The target was a YokE-like PH domain-containing protein from Bacillales.

Target sequence: MNELQVFSELHKFLNSLGPMEFTLAPKSLTLGYKPIRFAGRRQKFATLYGEKRYNCLILHVDQGNQESKKGKMTQKEIQQLLHFDIQEIRGFTLKKNEVYIPFEVIDTKEKIEDLKDFVQEQYMIFIKR

Starting binder sequence: SPPSPELAAAYEENPDYTVTPEQLLIILAEFIQDLRAEAARADGAQREALERKIQRNEDIYDKLVRFMRQ

This is the structural model for those sequences.
Amino acid sequence: MNELQVFSELHKFLNSLGPMEFTLAPKSLTLGYKPIRFAGRRQKFATLYGEKRYNCLILHVDQGNQESKKGKMTQKEIQQLLHFDIQEIRGFTLKKNEVYIPFEVIDTKEKIEDLKDFVQEQYMIFIKR
Amino acid sequence: SPPSPELAAAYEENPDYTVTPEQLLIILAEFIQDLRAEAARADGAQREALERKIQRNEDIYDKLVRFMRQ
């Protein structure tokens, strides 16, 4: 799969998880995905970055807790699942409460289906809170 | 699913693999078309949910078009 296919598949998939609101930051071509919840505030679950430096799916885990270990643990899990090392392929600083999945590591149909299963699991954790 | 012919053609013409504003418009337009087809087959609460999803995607499409015209 190429990165455009991955971006398109993930947009469709994220919209399918449940009631979803999303925003566009046009300068960075960034889509933010916020599950629609009844408790007022919308918190981002995921971000698709289409611009240059990032070019990743980002999952927002344990929002508001910048010292969270959940992001680091979840990052290790997805790196083992998809067989990549984020530090070898990206030079930016990783936030502890975020998970980074570069589009170029999702190069087969098996990997995108494995990623969708993983993200579905994270979504269920996210909405239980 | 394989990419649409339009998305595949845009990819081949821009091997840089950067998601451009034009590529994002194509992605949104194709998804909106798919949602409209699904909504046409749905009714009741399911149709209403799809129509809201369509509207949200159309709003993003329009925002991107306005940005590109600046």

All structures and binding effects described here were computed, and would need experiments to confirm them.

## Variant 1: K63W

Lys63, in the binder's third helix, hydrogen-bonded to the backbone of target Leu24 and rested against target Pro26. K63W was expected to lower affinity relative to the starting design. No reliable bound arrangement emerged. A rigid indole probably could not reach the backbone as the flexible lysine had.

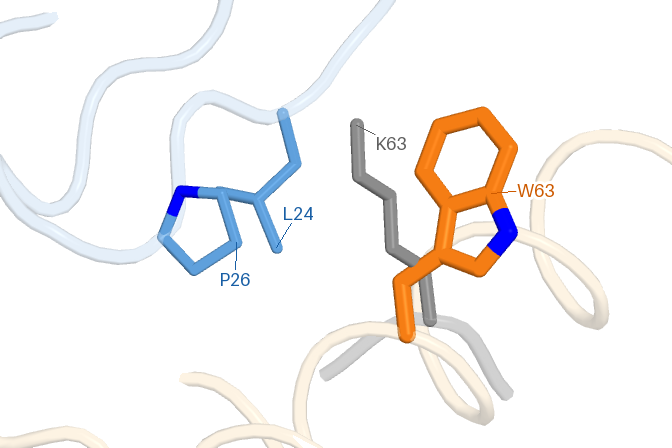
K63W beside target Leu24 and Pro26, with the old side chain gray, the new one orange and target residues blue. The close-ups each come from a single predicted structure, whose polar contacts are dashed; the text follows the consensus of the predictions, so the two can differ.

## Variant 2: L24Y

The binder's own Leu24, in its second helix, lay against target Phe7. Had the binder taken on L24Y, the predicted result would have been a large loss of binding. The complex could not be modelled with confidence, perhaps because tyrosine was too large and polar for this hydrophobic spot.

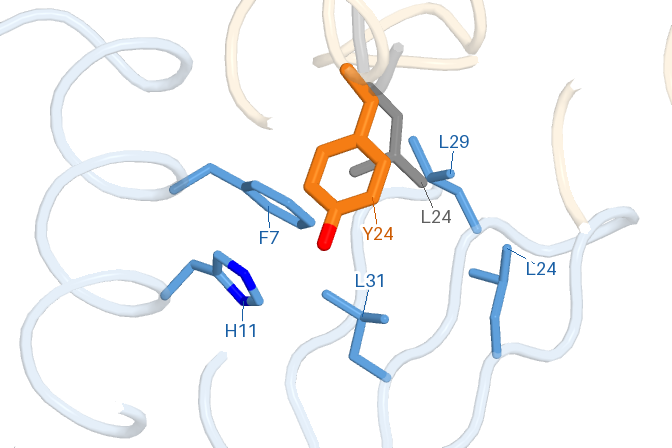
L24Y among target Phe7, His11, Leu24, Leu29 and Leu31.

## Variant 3: L24D/F67I

This pair replaced binder Leu24, next to target Phe7, and third-helix Phe67, which covered target Pro26 and Lys27. With L24D/F67I, modelled binding worsened. The binder's placement was uncertain. Burying a charge and giving up an aromatic surface were both plausible costs, but their effects could not be separated.

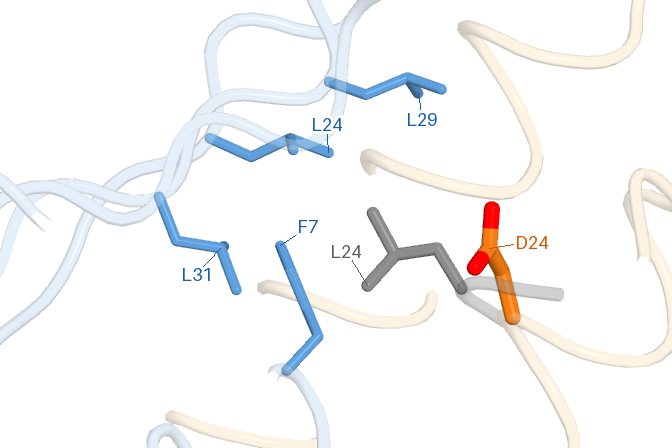
L24D, overlaid on the earlier design's pose, with target Phe7, Leu24, Leu29 and Leu31.

## Variant 4: F31R

Phe31, in the binder's second helix, spread across His11, Lys12 and Asn15 on a target helix. F31R was expected to lower affinity sharply. No dependable complex resulted. Arginine probably lost the ring's broad packing while bringing positive charge close to target Lys12.

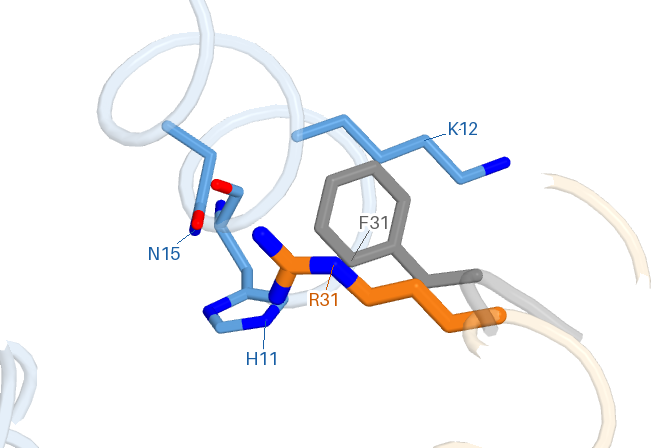
F31R, overlaid on the earlier design's pose, with target His11, Lys12 and Asn15.

## Variant 5: P3I

Pro3, in the binder's opening loop, had no consistent contact with the target. Had the binder adopted P3I, predicted binding would have changed little. Ile3 met target Gln5, and binder Arg56 gained a contact with target Ile36. These additions apparently counted for little, and the edit was not kept.

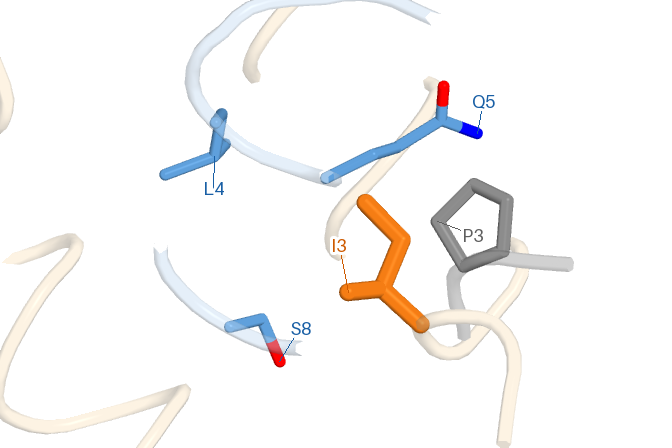
P3I near target Leu4, Gln5 and Ser8.

## Variant 6: L28V

Leu28, in the binder's second helix, only grazed target His11. For L28V, the computed consequence was weaker binding. The variant had no well-defined docking position, which so faint a contact did not explain. Valine, shorter and less suited to helices, may have given poorer support to neighboring interface residues.

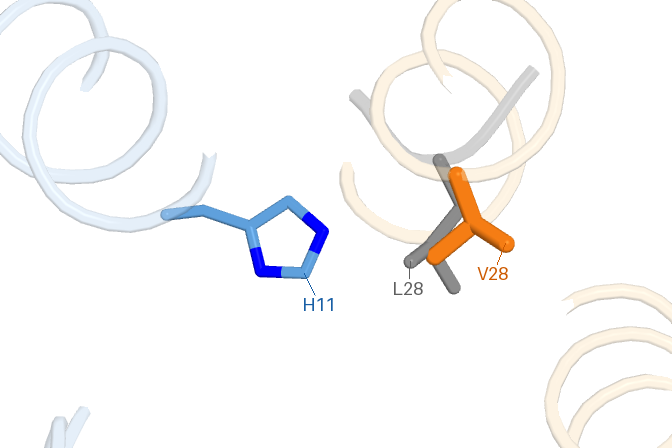
L28V beside target His11.

## Variant 7: N57H

Asn57, in the binder's third helix, hydrogen-bonded to target His11 and touched target Phe22. N57H was expected to raise affinity, and the variant replaced the starting binder as the best design so far. His57 kept both interactions and also packed against His11. The imidazole probably helped by adding a flat surface without sacrificing the hydrogen bond.

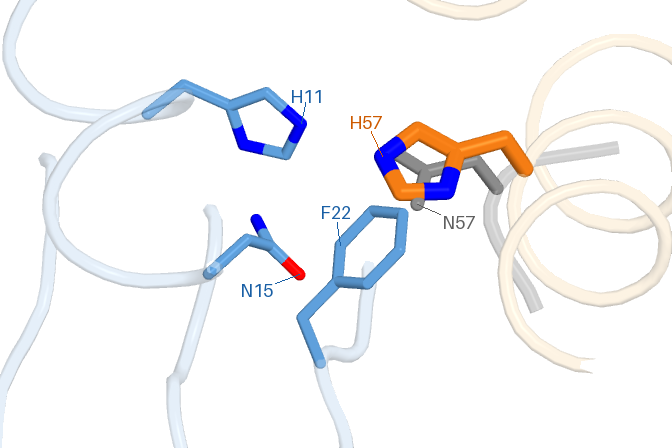
N57H with target His11, Asn15 and Phe22.

## Variant 8: H57Y

The binder's new His57 bridged target His11 and Phe22. Had H57Y been adopted, the predicted result would have been a severe loss of binding. No convincing bound structure was obtained. Aromatic character alone seemed insufficient, since the longer tyrosine would have carried its polar group beyond where histidine or asparagine made the hydrogen bond.

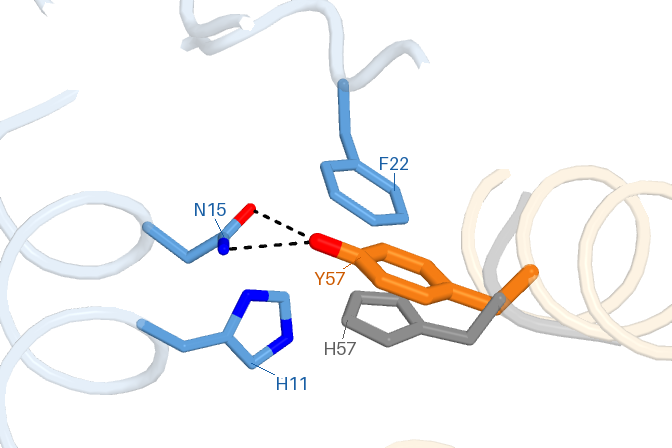
H57Y with target His11, Asn15 and Phe22.

## Variant 9: R56N

Arg56, in the binder's third helix, formed a salt bridge with target Glu21 and leaned on target Phe22. With R56N, modelled binding improved greatly, and the edit joined N57H in the best design so far. Asn56 still touched Phe22 and now hydrogen-bonded to its backbone. Binder Thr18 also reached target Phe103, and binder Leu24 reached target Leu31. A short amide fastened to the strand's backbone may have seated the binder better than a flexible charge pair.

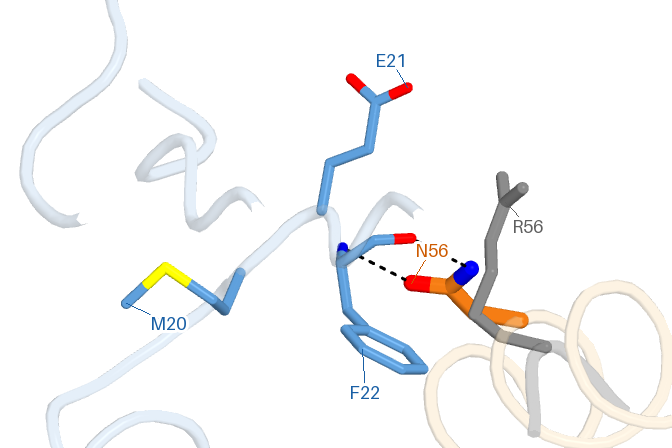
R56N beside target Met20, Glu21 and Phe22.

## Variant 10: I60L

Ile60, in the binder's third helix, lay across target strand residues Phe22, Thr23 and Leu24. I60L was expected to lower affinity substantially. Leucine touched the same residues, but the binder shifted and its Thr18 lost target Phe103. Moving the side chain's branch outward probably disturbed a close fit, even at equal volume.

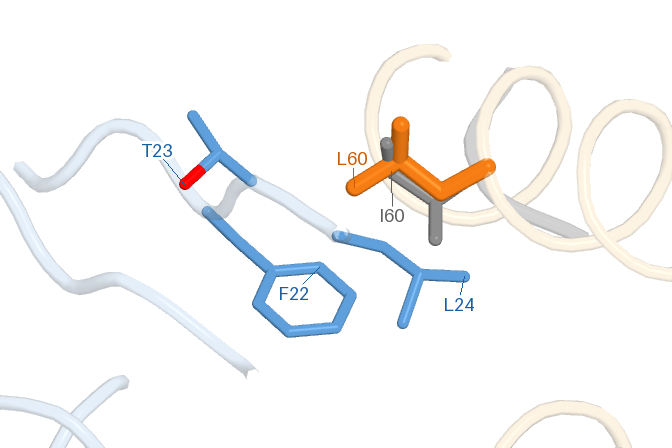
I60L against target Phe22, Thr23 and Leu24.

## Variant 11: K53R

Lys53, in the binder's third helix, rested on target Asn15 and hydrogen-bonded to its backbone. Had the binder taken on K53R, the computed result would have been a loss of binding. Arg53 preserved these contacts and added a hydrogen bond to the backbone of target Gly18, so the contacts did not explain the decline.

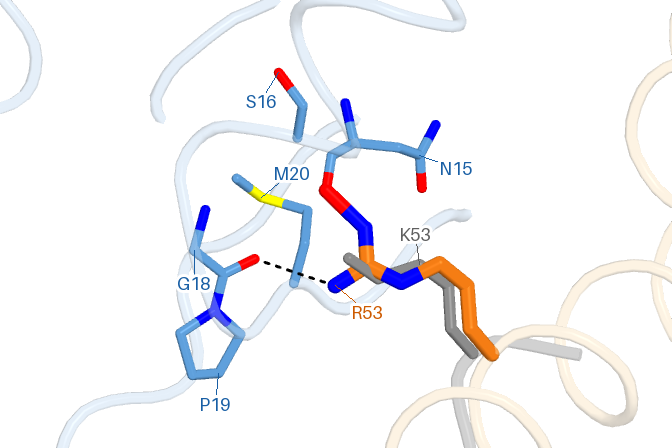
K53R with target Asn15, Ser16, Gly18, Pro19 and Met20.

## Variant 12: I60F

Binder Ile60, spanning target Phe22 to Leu24, was next exchanged for an aromatic residue. Under I60F, predicted binding worsened. The ring met the same strand residues, but the binder moved. Its Ile27 and Leu64 gained target Leu4 and Pro26, respectively, while its Thr18 left target Phe103 and its Lys63 lost the hydrogen bond to target Leu24. The extra bulk probably forced a less favorable seating.

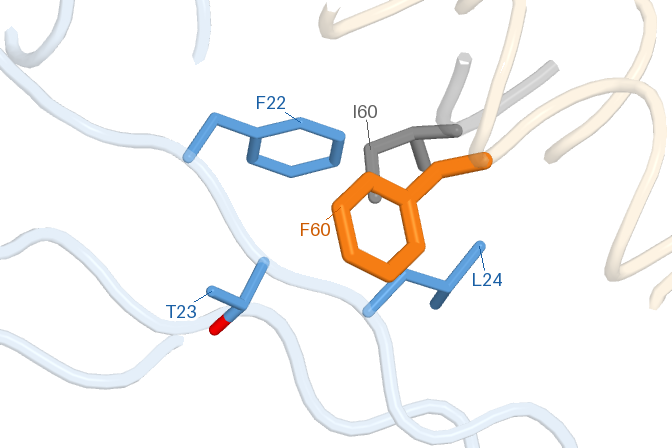
I60F against target Phe22, Thr23 and Leu24.

## Variant 13: I60A

The same binder isoleucine, facing the target strand, was trimmed to a methyl side chain. I60A was expected to leave affinity roughly intact, and was not carried forward. Ala60 touched target Phe22 and Leu24 but not Thr23, while binder Leu64 gained target Pro26. The site seemed to tolerate lost bulk better than misplaced bulk.

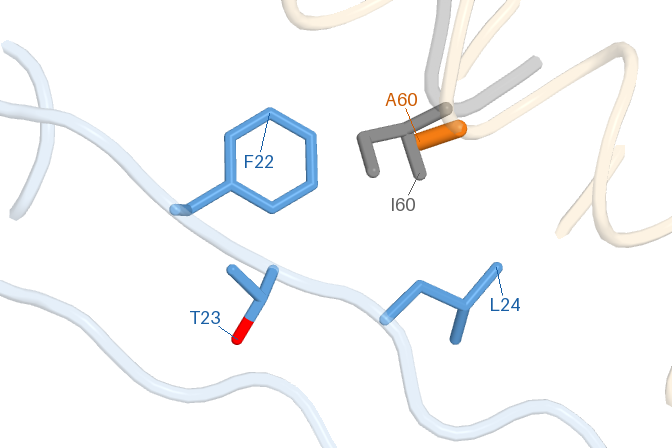
I60A against target Phe22, Thr23 and Leu24.

## Variant 14: H57I

Binder His57 hydrogen-bonded to target His11 and lay against both it and Phe22. Had H57I been adopted, predicted binding would have fallen steeply. Ile57 retained only Phe22. The binder shifted, its Asp34 forming a salt bridge with target Lys12 and its Thr18 losing target Phe103. The likeliest cost was the broken link to His11, which both asparagine and histidine had supplied.

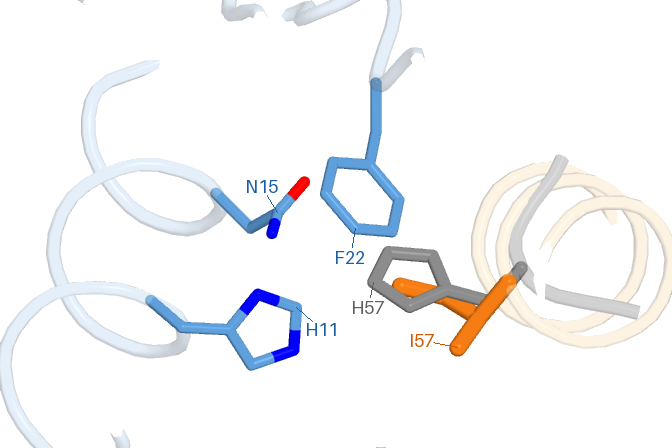
H57I with target His11, Asn15 and Phe22.

## Variant 15: A10L/T18P

Ala10, in the binder's first helix, made no lasting target contact. Thr18, in the following loop, touched target Glu3 and Phe103 and hydrogen-bonded to target Asn55. With A10L/T18P, modelled binding held about level, and neither edit was kept. Leu10 reached target Leu4, and Pro18 met target Glu51 instead of the old partners. Binder Tyr11 gained packing with target Gln5 and hydrogen bonds to target Asn2 and Ser8. Gains and losses may have cancelled.

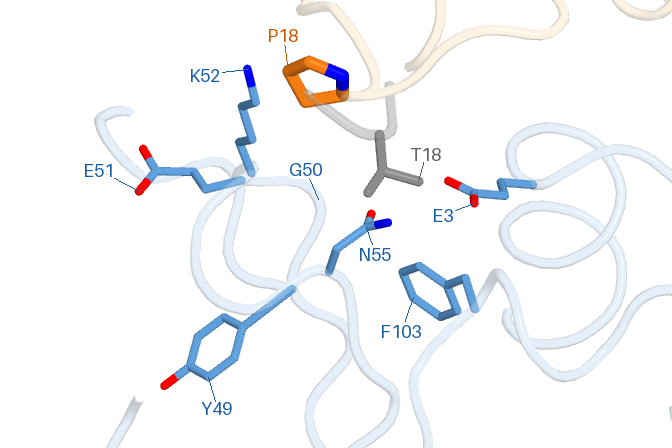
T18P with nearby target residues, including Glu3, Glu51, Asn55 and Phe103.

## Variant 16: T18E/V19M

In the same binder loop, Thr18 contacted target Glu3, Asn55 and Phe103, and Val19 contacted target Leu4 and Phe7. T18E/V19M was expected to raise affinity, and both edits entered the best design so far. Glu18 lay against target Lys52, while Met19 kept valine's partners and added target Leu29. Binder Tyr11 and Tyr17 gained target Gln5 and Glu3, respectively, though binder Leu24 lost target Leu31. Longer hydrophobic reach or complementary charge could have helped, but neither edit was tested alone.

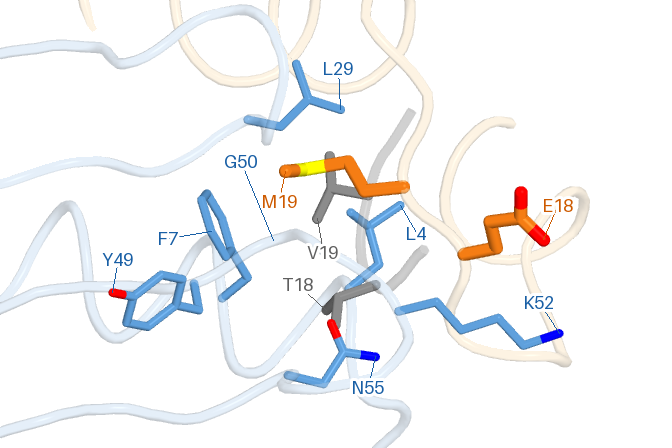
T18E/V19M with nearby target residues, including Leu4, Phe7, Leu29 and Lys52.

## Variant 17: Y11L/N56R

Tyr11, in the binder's first helix, touched target Leu4 and Gln5, and its backbone hydrogen-bonded to target Asn2. Binder Asn56 met target Glu21 and Phe22, bonding to the latter's backbone. Had the binder taken on Y11L/N56R, the predicted result would have been weaker binding. Leu11 made no stable contact, Arg56 traded the backbone bond for a salt bridge with Glu21, and binder Leu24 gained target Leu29. Variant 9 suggested that arginine bore some of the cost, but the share due to Y11L remained unknown.

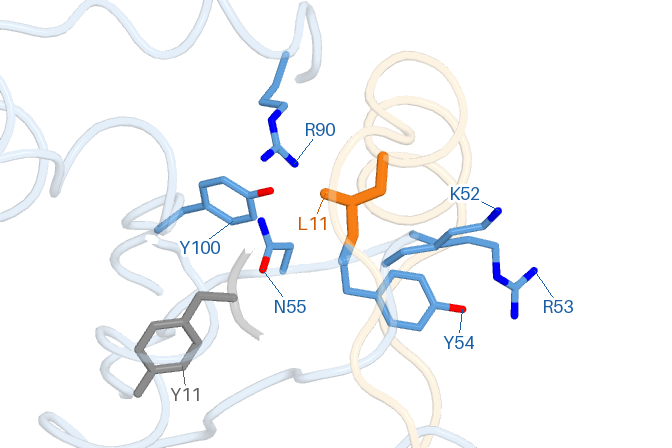
Y11L, with the old binder overlaid on the new pose, and target Lys52, Arg53, Tyr54, Asn55, Arg90 and Tyr100.

## Variant 18: I60V

Binder Ile60 still covered target Phe22, Thr23 and Leu24. For I60V, computed binding stayed about the same, and isoleucine was retained. Like alanine, valine kept Phe22 and Leu24 while releasing Thr23, suggesting that the threonine contact was dispensable.

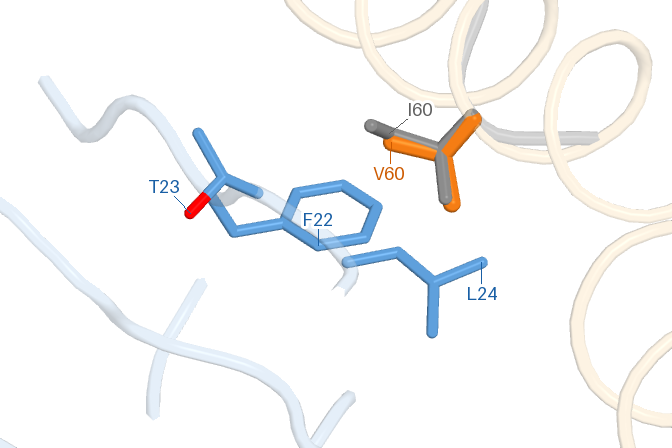
I60V against target Phe22, Thr23 and Leu24.

## What the predictions favored

The best design overall was variant 16, which carried T18E/V19M/R56N/N57H. It had a confidently modelled interface and was predicted to bind far better than the starting binder.

Final binder sequence: SPPSPELAAAYEENPDYEMTPEQLLIILAEFIQDLRAEAARADGAQREALERKIQNHEDIYDKLVRFMRQ

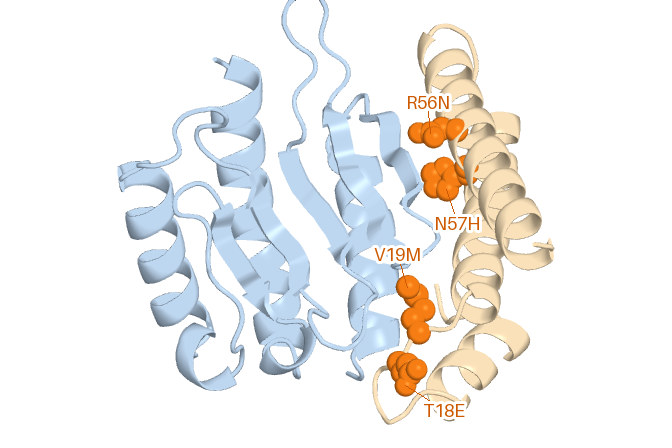
The final complex, with the target pale blue, the binder pale orange and side chains that differ from the start as orange spheres.

The predictions favored compact polar residues on the binder's third helix: asparagine at 56 for the backbone of target Phe22, and histidine at 57 to both bond and pack with target His11. Position 60 accepted isoleucine, valine or alanine, and lysines at 53 and 63 suited the target's exposed backbone. Hydrophobic support appeared to come from binder Leu24, Leu28 and Phe31, and possibly Tyr11 and Phe67. The binder's loop did best with Glu18 and Met19 together, facing target Lys52 and the patch of Leu4, Phe7 and Leu29.

In the binder, the predictions disfavored tyrosine and perhaps aspartate at 24, valine at 28, arginine at 31, 53 or 56, tyrosine or isoleucine at 57, leucine or phenylalanine at 60, and tryptophan at 63.